# Side-chain choices in a minibinder for enoyl-CoA hydratase

Target, enoyl-CoA hydratase from Trebouxiophyceae: MGFTSVAVSVDGLVGHLELNRPQKGNAIDQQMWLELPVALQDLLDRGARAIVLSGSGKNFCAGIDLDSLISQVGPVNGSGEDGGCPGRDRHKFRQFVFVLQDAMSAFEACPVPVIAAVAGHCIGAGIDMITACDIRLATAAANFSVKEADLGIVADMGTLQRLPSLVGHGMAAELALTARSFSGTEAQAMHLVSQIYADRDALMAAAHAMARQIAAKSPLAVVGTKRVLLYQRDHSVADGLDYVATWNAAVLPQSADFQEVFAARAEGRRPRFRPLSKL

Starting binder, 91 residues: GDEEEAREFRETMRELDRMEREVDRRFDREMREIDREFDRDLREKGLTVEEDAGYLDRDMVVMERETAQKMAIFFAKTAARKADAARRARS

Modelled complex:
Amino acid sequence: MGFTSVAVSVDGLVGHLELNRPQKGNAIDQQMWLELPVALQDLLDRGARAIVLSGSGKNFCAGIDLDSLISQVGPVNGSGEDGGCPGRDRHKFRQFVFVLQDAMSAFEACPVPVIAAVAGHCIGAGIDMITACDIRLATAAANFSVKEADLGIVADMGTLQRLPSLVGHGMAAELALTARSFSGTEAQAMHLVSQIYADRDALMAAAHAMARQIAAKSPLAVVGTKRVLLYQRDHSVADGLDYVATWNAAVLPQSADFQEVFAARAEGRRPRFRPLSKL
Amino acid sequence: GDEEEAREFRETMRELDRMEREVDRRFDREMREIDREFDRDLREKGLTVEEDAGYLDRDMVVMERETAQKMAIFFAKTAARKADAARRARS
Repeated sequence: MGFTSVAVSVDGLVGHLELNRPQKGNAIDQQMWLELPVALQDLLDRGARAIVLSGSGKNFCAGIDLDSLISQVGPVNGSGEDGGCPGRDRHKFRQFVFVLQDAMSAFEACPVPVIAAVAGHCIGAGIDMITACDIRLATAAANFSVKEADLGIVADMGTLQRLPSLVGHGMAAELALTARSFSGTEAQAMHLVSQIYADRDALMAAAHAMARQIAAKSPLAVVGTKRVLLYQRDHSVADGLDYVATWNAAVLPQSADFQEVFAARAEGRRPRFRPLSKL
Repeated sequence: GDEEEAREFRETMRELDRMEREVDRRFDREMREIDREFDRDLREKGLTVEEDAGYLDRDMVVMERETAQKMAIFFAKTAARKADAARRARS
């Protein structure tokens, strides 16, 4: 599968998805939002057990592509292709927003963990993207902004839903309502990112090392852990405990991964896990 | 009359399209220049935290100007289309 707006590669069991419009700050255009879910599936098909997400060039992501955004605001006063039907125009726009949401949610829906490695700008839709990832790492100099309010837009690709559980409601409100810039250092202090690094090389080395650490574990256990954490987000502790008990009851008996751990320990060796089945 | 107003509308739209292409060309040129300088410095000496942030500040100046100019053109096109629609409705 040939991609034009992203680049994909696999090294061992680690996938790398790279946003690849550096001349436009990796702004998300139509080609990119259509390619992102396909690129994630391609990495899974090629055996990735953890995925690193980064931006090519100076920046991570400058947000949604301005030309693409302008084209979707469409005809004013109802003089568009539909002969001025406001109801059909609003339905069409709502469907467009769902496509953008699906592109971001693909990172969350991905069965394996996704680690966002942020250097440079991460603006607007870039925040929507990384909040849909499992883990966020950044350089100290990285620049973040929930920019949408500055454009008169309500963030609609996931940030307002995912950011509060990461940084707390009050901090999420400050960032989204002011649209102020904040550094990678501040992002770590508020828990948007878990670690910061002095430079881009250190960031990328750390992201790949973390991905390798995850990829060395049972794929079934890793996939299950991500699924349970996501389930817990929208449920009580009691519901989550019932869910994980049921998950393990269904999966753990006869698990090849579970059996391999004990076999490897008994033999004094590292465990070797089977590839994930196609999902 | 009506034909003259329609011609003025088309001329306005053509001028706005020319302005938009000029905004795009300037943005592409300026961003490529910043990227070339960034890539050279990174390769030859690496970047301190402050130098990295400085390149991002330069990016922001260029990006914010492009945004403002593109939105101004979008609203100008919107106004021209509204005036044209009102003229057509009067006929």

Two binder helices face a site made largely of target loops and helices, including Lys24, Lys58, Leu66, Asp67, His121, Ala141, Lys147 and Arg200. All structures and outcomes here come from computation, not from measurement. Each mutant makes one replacement in the template, the best binder so far.

## Charges facing target Lys147 and Asp67

What does p.Glu64Tyr do in the binder's second helix?

Result: It is predicted to diminish binding greatly. Binder Glu64 forms a salt bridge with target Lys147, which neutral tyrosine cannot keep. That loss is a plausible cause, but the mutant cannot be placed reliably on the target.

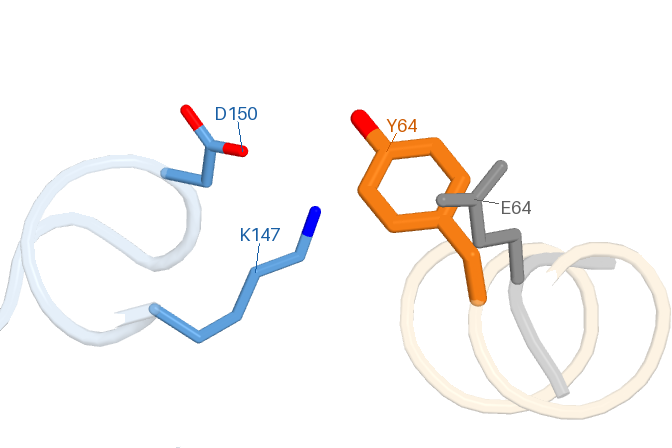
The p.Glu64Tyr replacement, with the old side chain gray, the new one orange, and target Lys147 and Asp150 blue. The close-ups each come from a single predicted structure, whose polar contacts are dashed; the text follows the consensus of the predictions, so the two can differ.

How does p.Lys70Asn, further along that helix, fare?

Result: This mutant is also predicted to diminish binding sharply. Binder Lys70 lies against target Leu66 and pairs with target Asp67. Shorter, uncharged asparagine probably serves neither role, though its own contacts remain uncertain.

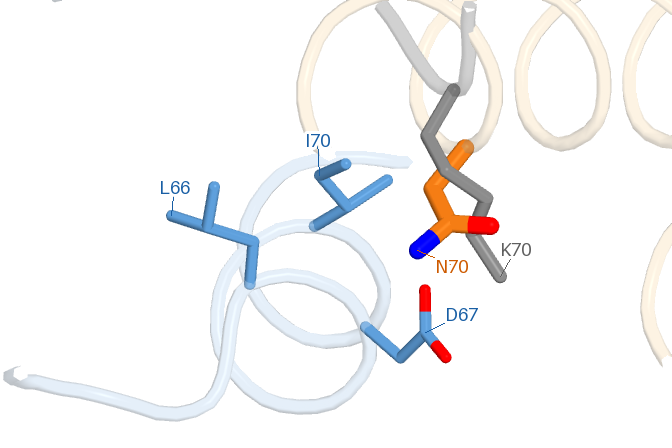
The p.Lys70Asn replacement beside target Leu66, Asp67 and Ile70.

What follows from p.Glu20Asp in the first helix?

Result: Predicted binding is greatly diminished, and the starting design remains the template. Binder Glu20 sits near the similarly negative target Asp67, and aspartate keeps that charge on a shorter side chain. With no dependable model of the mutant complex, the contacts do not explain the drop.

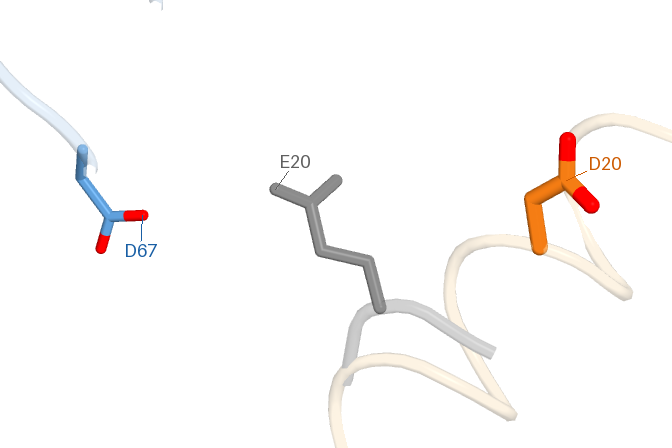
The p.Glu20Asp mutant laid onto the template's pose, near target Asp67.

## The loop at target Ala141

What is the effect of p.Ala53Gln in the second helix?

Result: The replacement is predicted to boost binding, and this mutant becomes the template. Binder Ala53 only grazes target Ala141, whereas glutamine settles against it. The longer reach seems to outweigh a lost contact between binder Phe74 and target Val73.

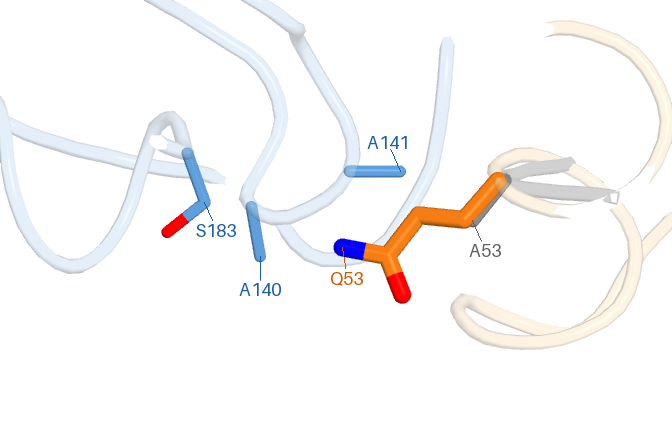
The p.Ala53Gln replacement with target Ala140, Ala141 and Ser183.

How does the neighboring p.Asp52Glu compare with this template?

Result: A boost in binding is predicted, so Glu52 is carried forward. Both acids rest against target Ala141, but in this model glutamate lacks aspartate's salt bridge to target Arg200. Binder Met60 gains contact with target Ile123, while binder Phe38 leaves target Arg200 and binder Asp59 loses packing with target Lys58 and a hydrogen bond to target Asn59. These shifts give no clear reason for the gain.

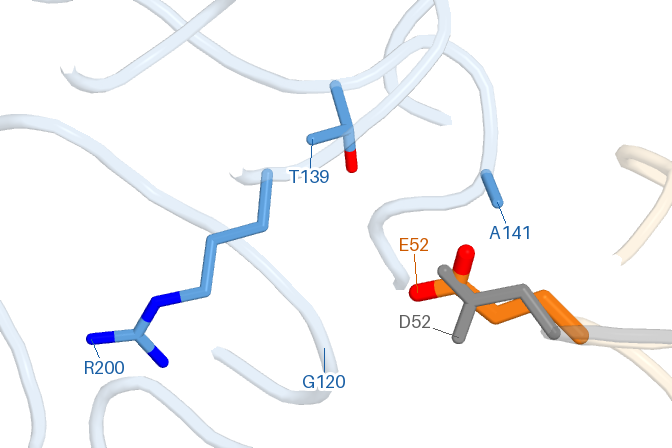
The p.Asp52Glu replacement among target Gly120, Thr139, Ala141 and Arg200.

## The loops at target Lys24 and His121

What happens with p.Phe27Asp in the first helix?

Result: Predicted binding is about the same, and the template stays. Binder Phe27 only brushes target Gln23 and Lys24, and aspartate makes no lasting contact, so there seems little to lose. Binder Met60 also parts from target Ile123.

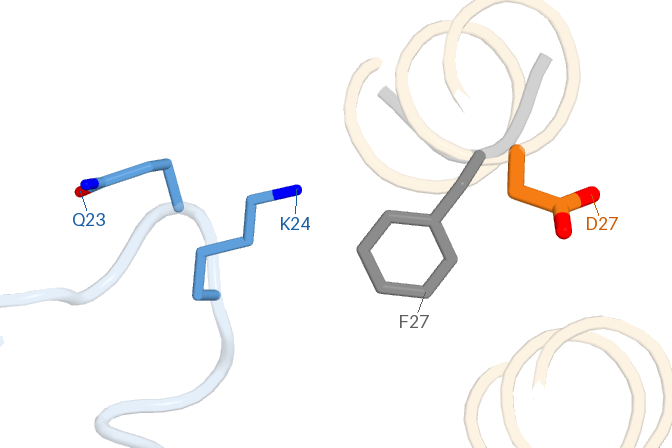
The p.Phe27Asp replacement near target Gln23 and Lys24.

What does p.Met63Trp change in the second helix?

Result: Tryptophan is predicted to boost binding and joins the template. Where binder Met63 touches target His121, Trp63 spans target Asn59, Ala62 and His121, suggesting that a broad ring suits these loops. Elsewhere, binder Phe38 and Glu52 engage target Arg200, the latter by a salt bridge, and binder Asp59 again rests against target Lys58. Binder Val49 and Met60 lose contact with target Ala140 and Ile123, respectively.

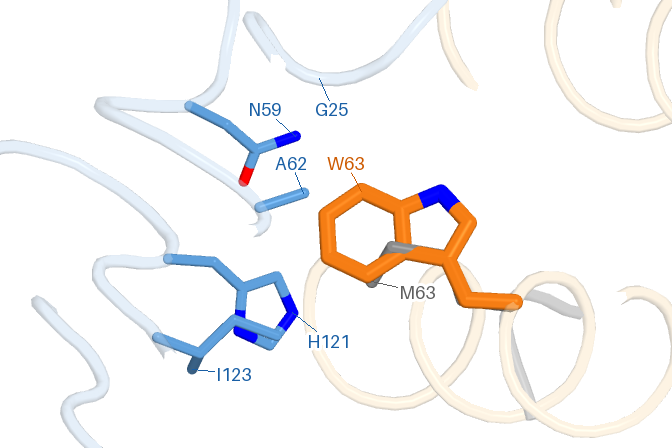
The p.Met63Trp replacement with target Gly25, Asn59, Ala62, His121 and Ile123.

## From target Lys58 to Leu66

How does p.Asp35Asn in the first helix turn out?

Result: It leaves predicted binding essentially unchanged and is not kept. The salt bridge from binder Asp35 to target Lys58 becomes a hydrogen bond, and binder Asp59 loses its packing against that lysine. A neutral polar partner appears sufficient here.

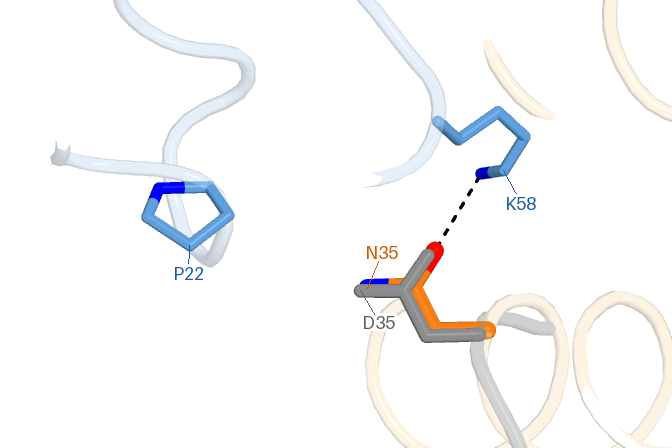
The p.Asp35Asn replacement beside target Pro22 and Lys58.

What comes of p.Glu66Val in the second helix?

Result: Binding is expected to hold steady, and the template keeps Glu66. The glutamate leans on target Leu66, while the shorter valine has no consistent partner. Binder Val49 gains target Ala140, and binder Asp59 and Trp63 lose packing with target Lys58 and Asn59, respectively, apparently at little net cost.

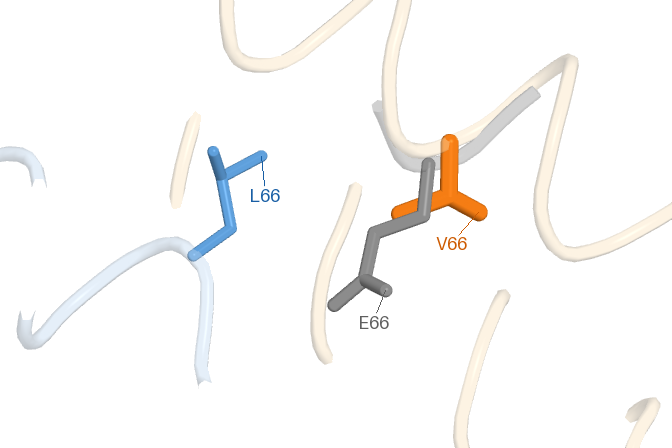
The p.Glu66Val replacement next to target Leu66.

What does p.Trp63Gln do on the same helix?

Result: Glutamine is predicted to diminish binding, so Trp63 stays. The smaller, polar side chain loses target Asn59 and only skims target Ala62 and His121. Although binder Met60 regains target Ile123, that does not seem to make up for the ring's coverage.

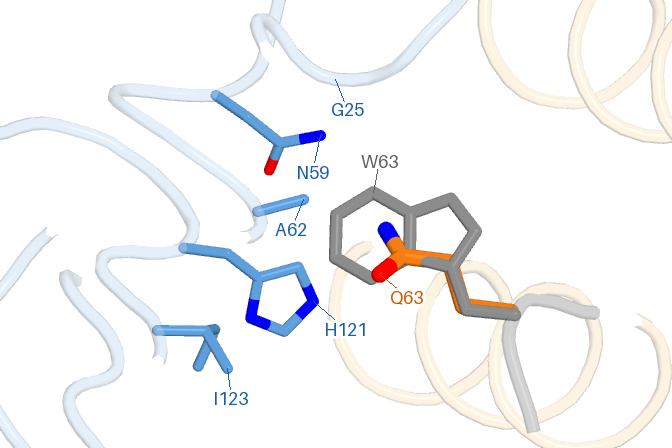
The p.Trp63Gln replacement with target Gly25, Asn59, Ala62, His121 and Ile123.

How does p.Phe38Trp fare in the first helix?

Result: Diminished binding is predicted, and the template is unchanged. Binder Phe38 lies against target Lys58 and Arg200, but tryptophan keeps only Lys58. Salt bridges from binder Asp35 to target Lys58 and from binder Glu52 to target Arg200 disappear, as does binder Leu56's contact with that lysine. The bulkier ring may unsettle its neighbors, despite a new bridge from binder Asp39 to target Lys58 and added packing at target Ala140 and Ile123.

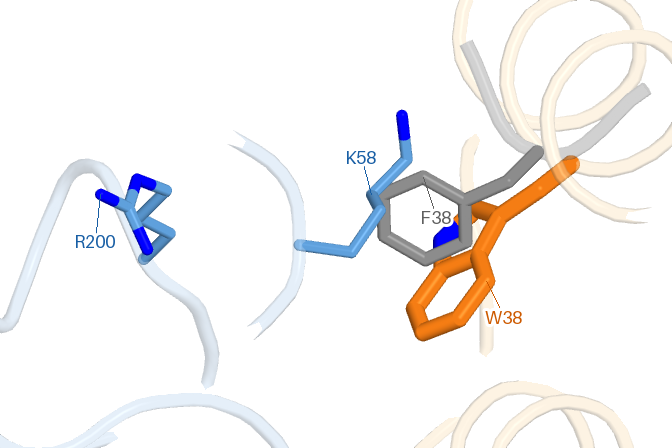
The p.Phe38Trp replacement beside target Lys58 and Arg200.

## The first helix against target Gln23, Lys24 and Lys58

What is the outcome of p.Phe27Tyr?

Result: No appreciable change in binding is predicted, so Phe27 remains. In the current template it rests against target Lys24. Tyrosine keeps that contact and adds a hydrogen bond to the backbone of target Gln23, with no evident benefit.

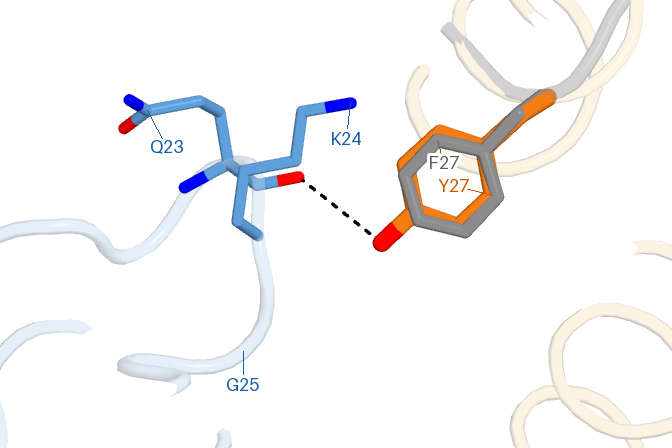
The p.Phe27Tyr replacement with target Gln23, Lys24 and Gly25.

What about p.Phe27His?

Result: Predicted binding again stays level, and the template stands. Histidine gives up phenylalanine's steady contact with target Lys24, while binder Val49 gains target Ala140 and binder Trp63 loses target Asn59. Taken with aspartate and tyrosine, this suggests that binder position 27 contributes little.

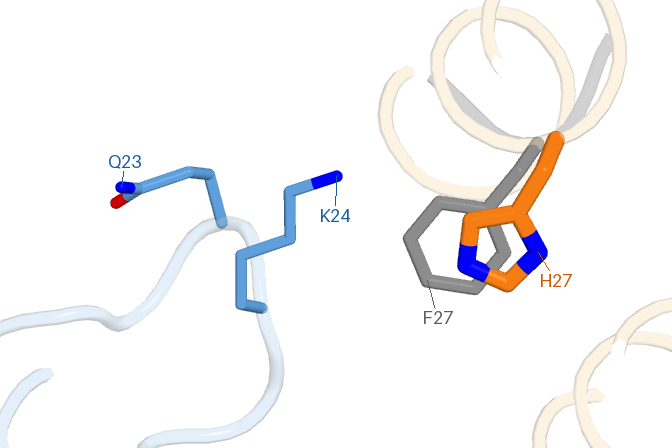
The p.Phe27His replacement near target Gln23 and Lys24.

How does p.Asp35Leu compare with the template?

Result: Leucine is predicted to diminish binding greatly and is not kept. It touches target Lys58 but cannot form aspartate's salt bridge or asparagine's hydrogen bond. The likely need is therefore a polar partner for the lysine, whether charged or not.

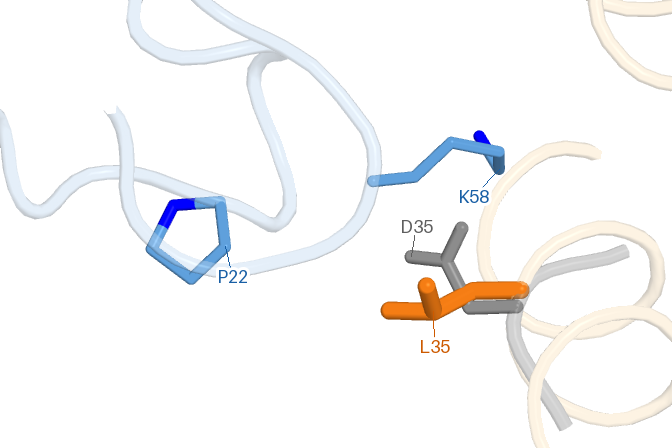
The p.Asp35Leu replacement beside target Pro22 and Lys58.

## The whole interface

The best design combines p.Ala53Gln, p.Asp52Glu and p.Met63Trp, which together are predicted to boost binding greatly over the start.

Final binder: GDEEEAREFRETMRELDRMEREVDRRFDREMREIDREFDRDLREKGLTVEEEQGYLDRDMVVWERETAQKMAIFFAKTAARKADAARRARS

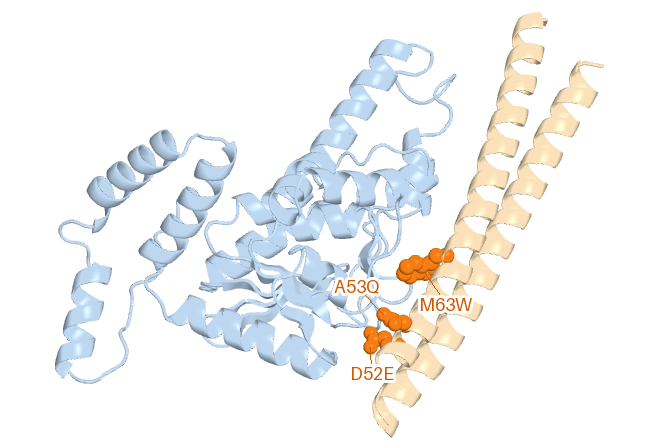
The final complex, with the target pale blue, the binder pale orange, and side chains that differ from the start as orange spheres.

On the binder's second helix, the predictions favor a broad aromatic side chain at position 63, over target Ala62 and His121, and the longer polar Glu52 and Gln53 against target Ala141. They also favor keeping binder Glu64 and Lys70 opposite the complementary charges of target Lys147 and Asp67.

On the first helix, they favor a hydrogen-bond acceptor at position 35 for target Lys58, phenylalanine at 38 against target Lys58 and Arg200, and, for unclear reasons, glutamate over aspartate at 20. Binder positions 27 and 66 tolerate the replacements tried. The predictions argue against leucine at 35, tryptophan at 38, glutamine at 63, and trading the charges at 64 and 70 for tyrosine and asparagine.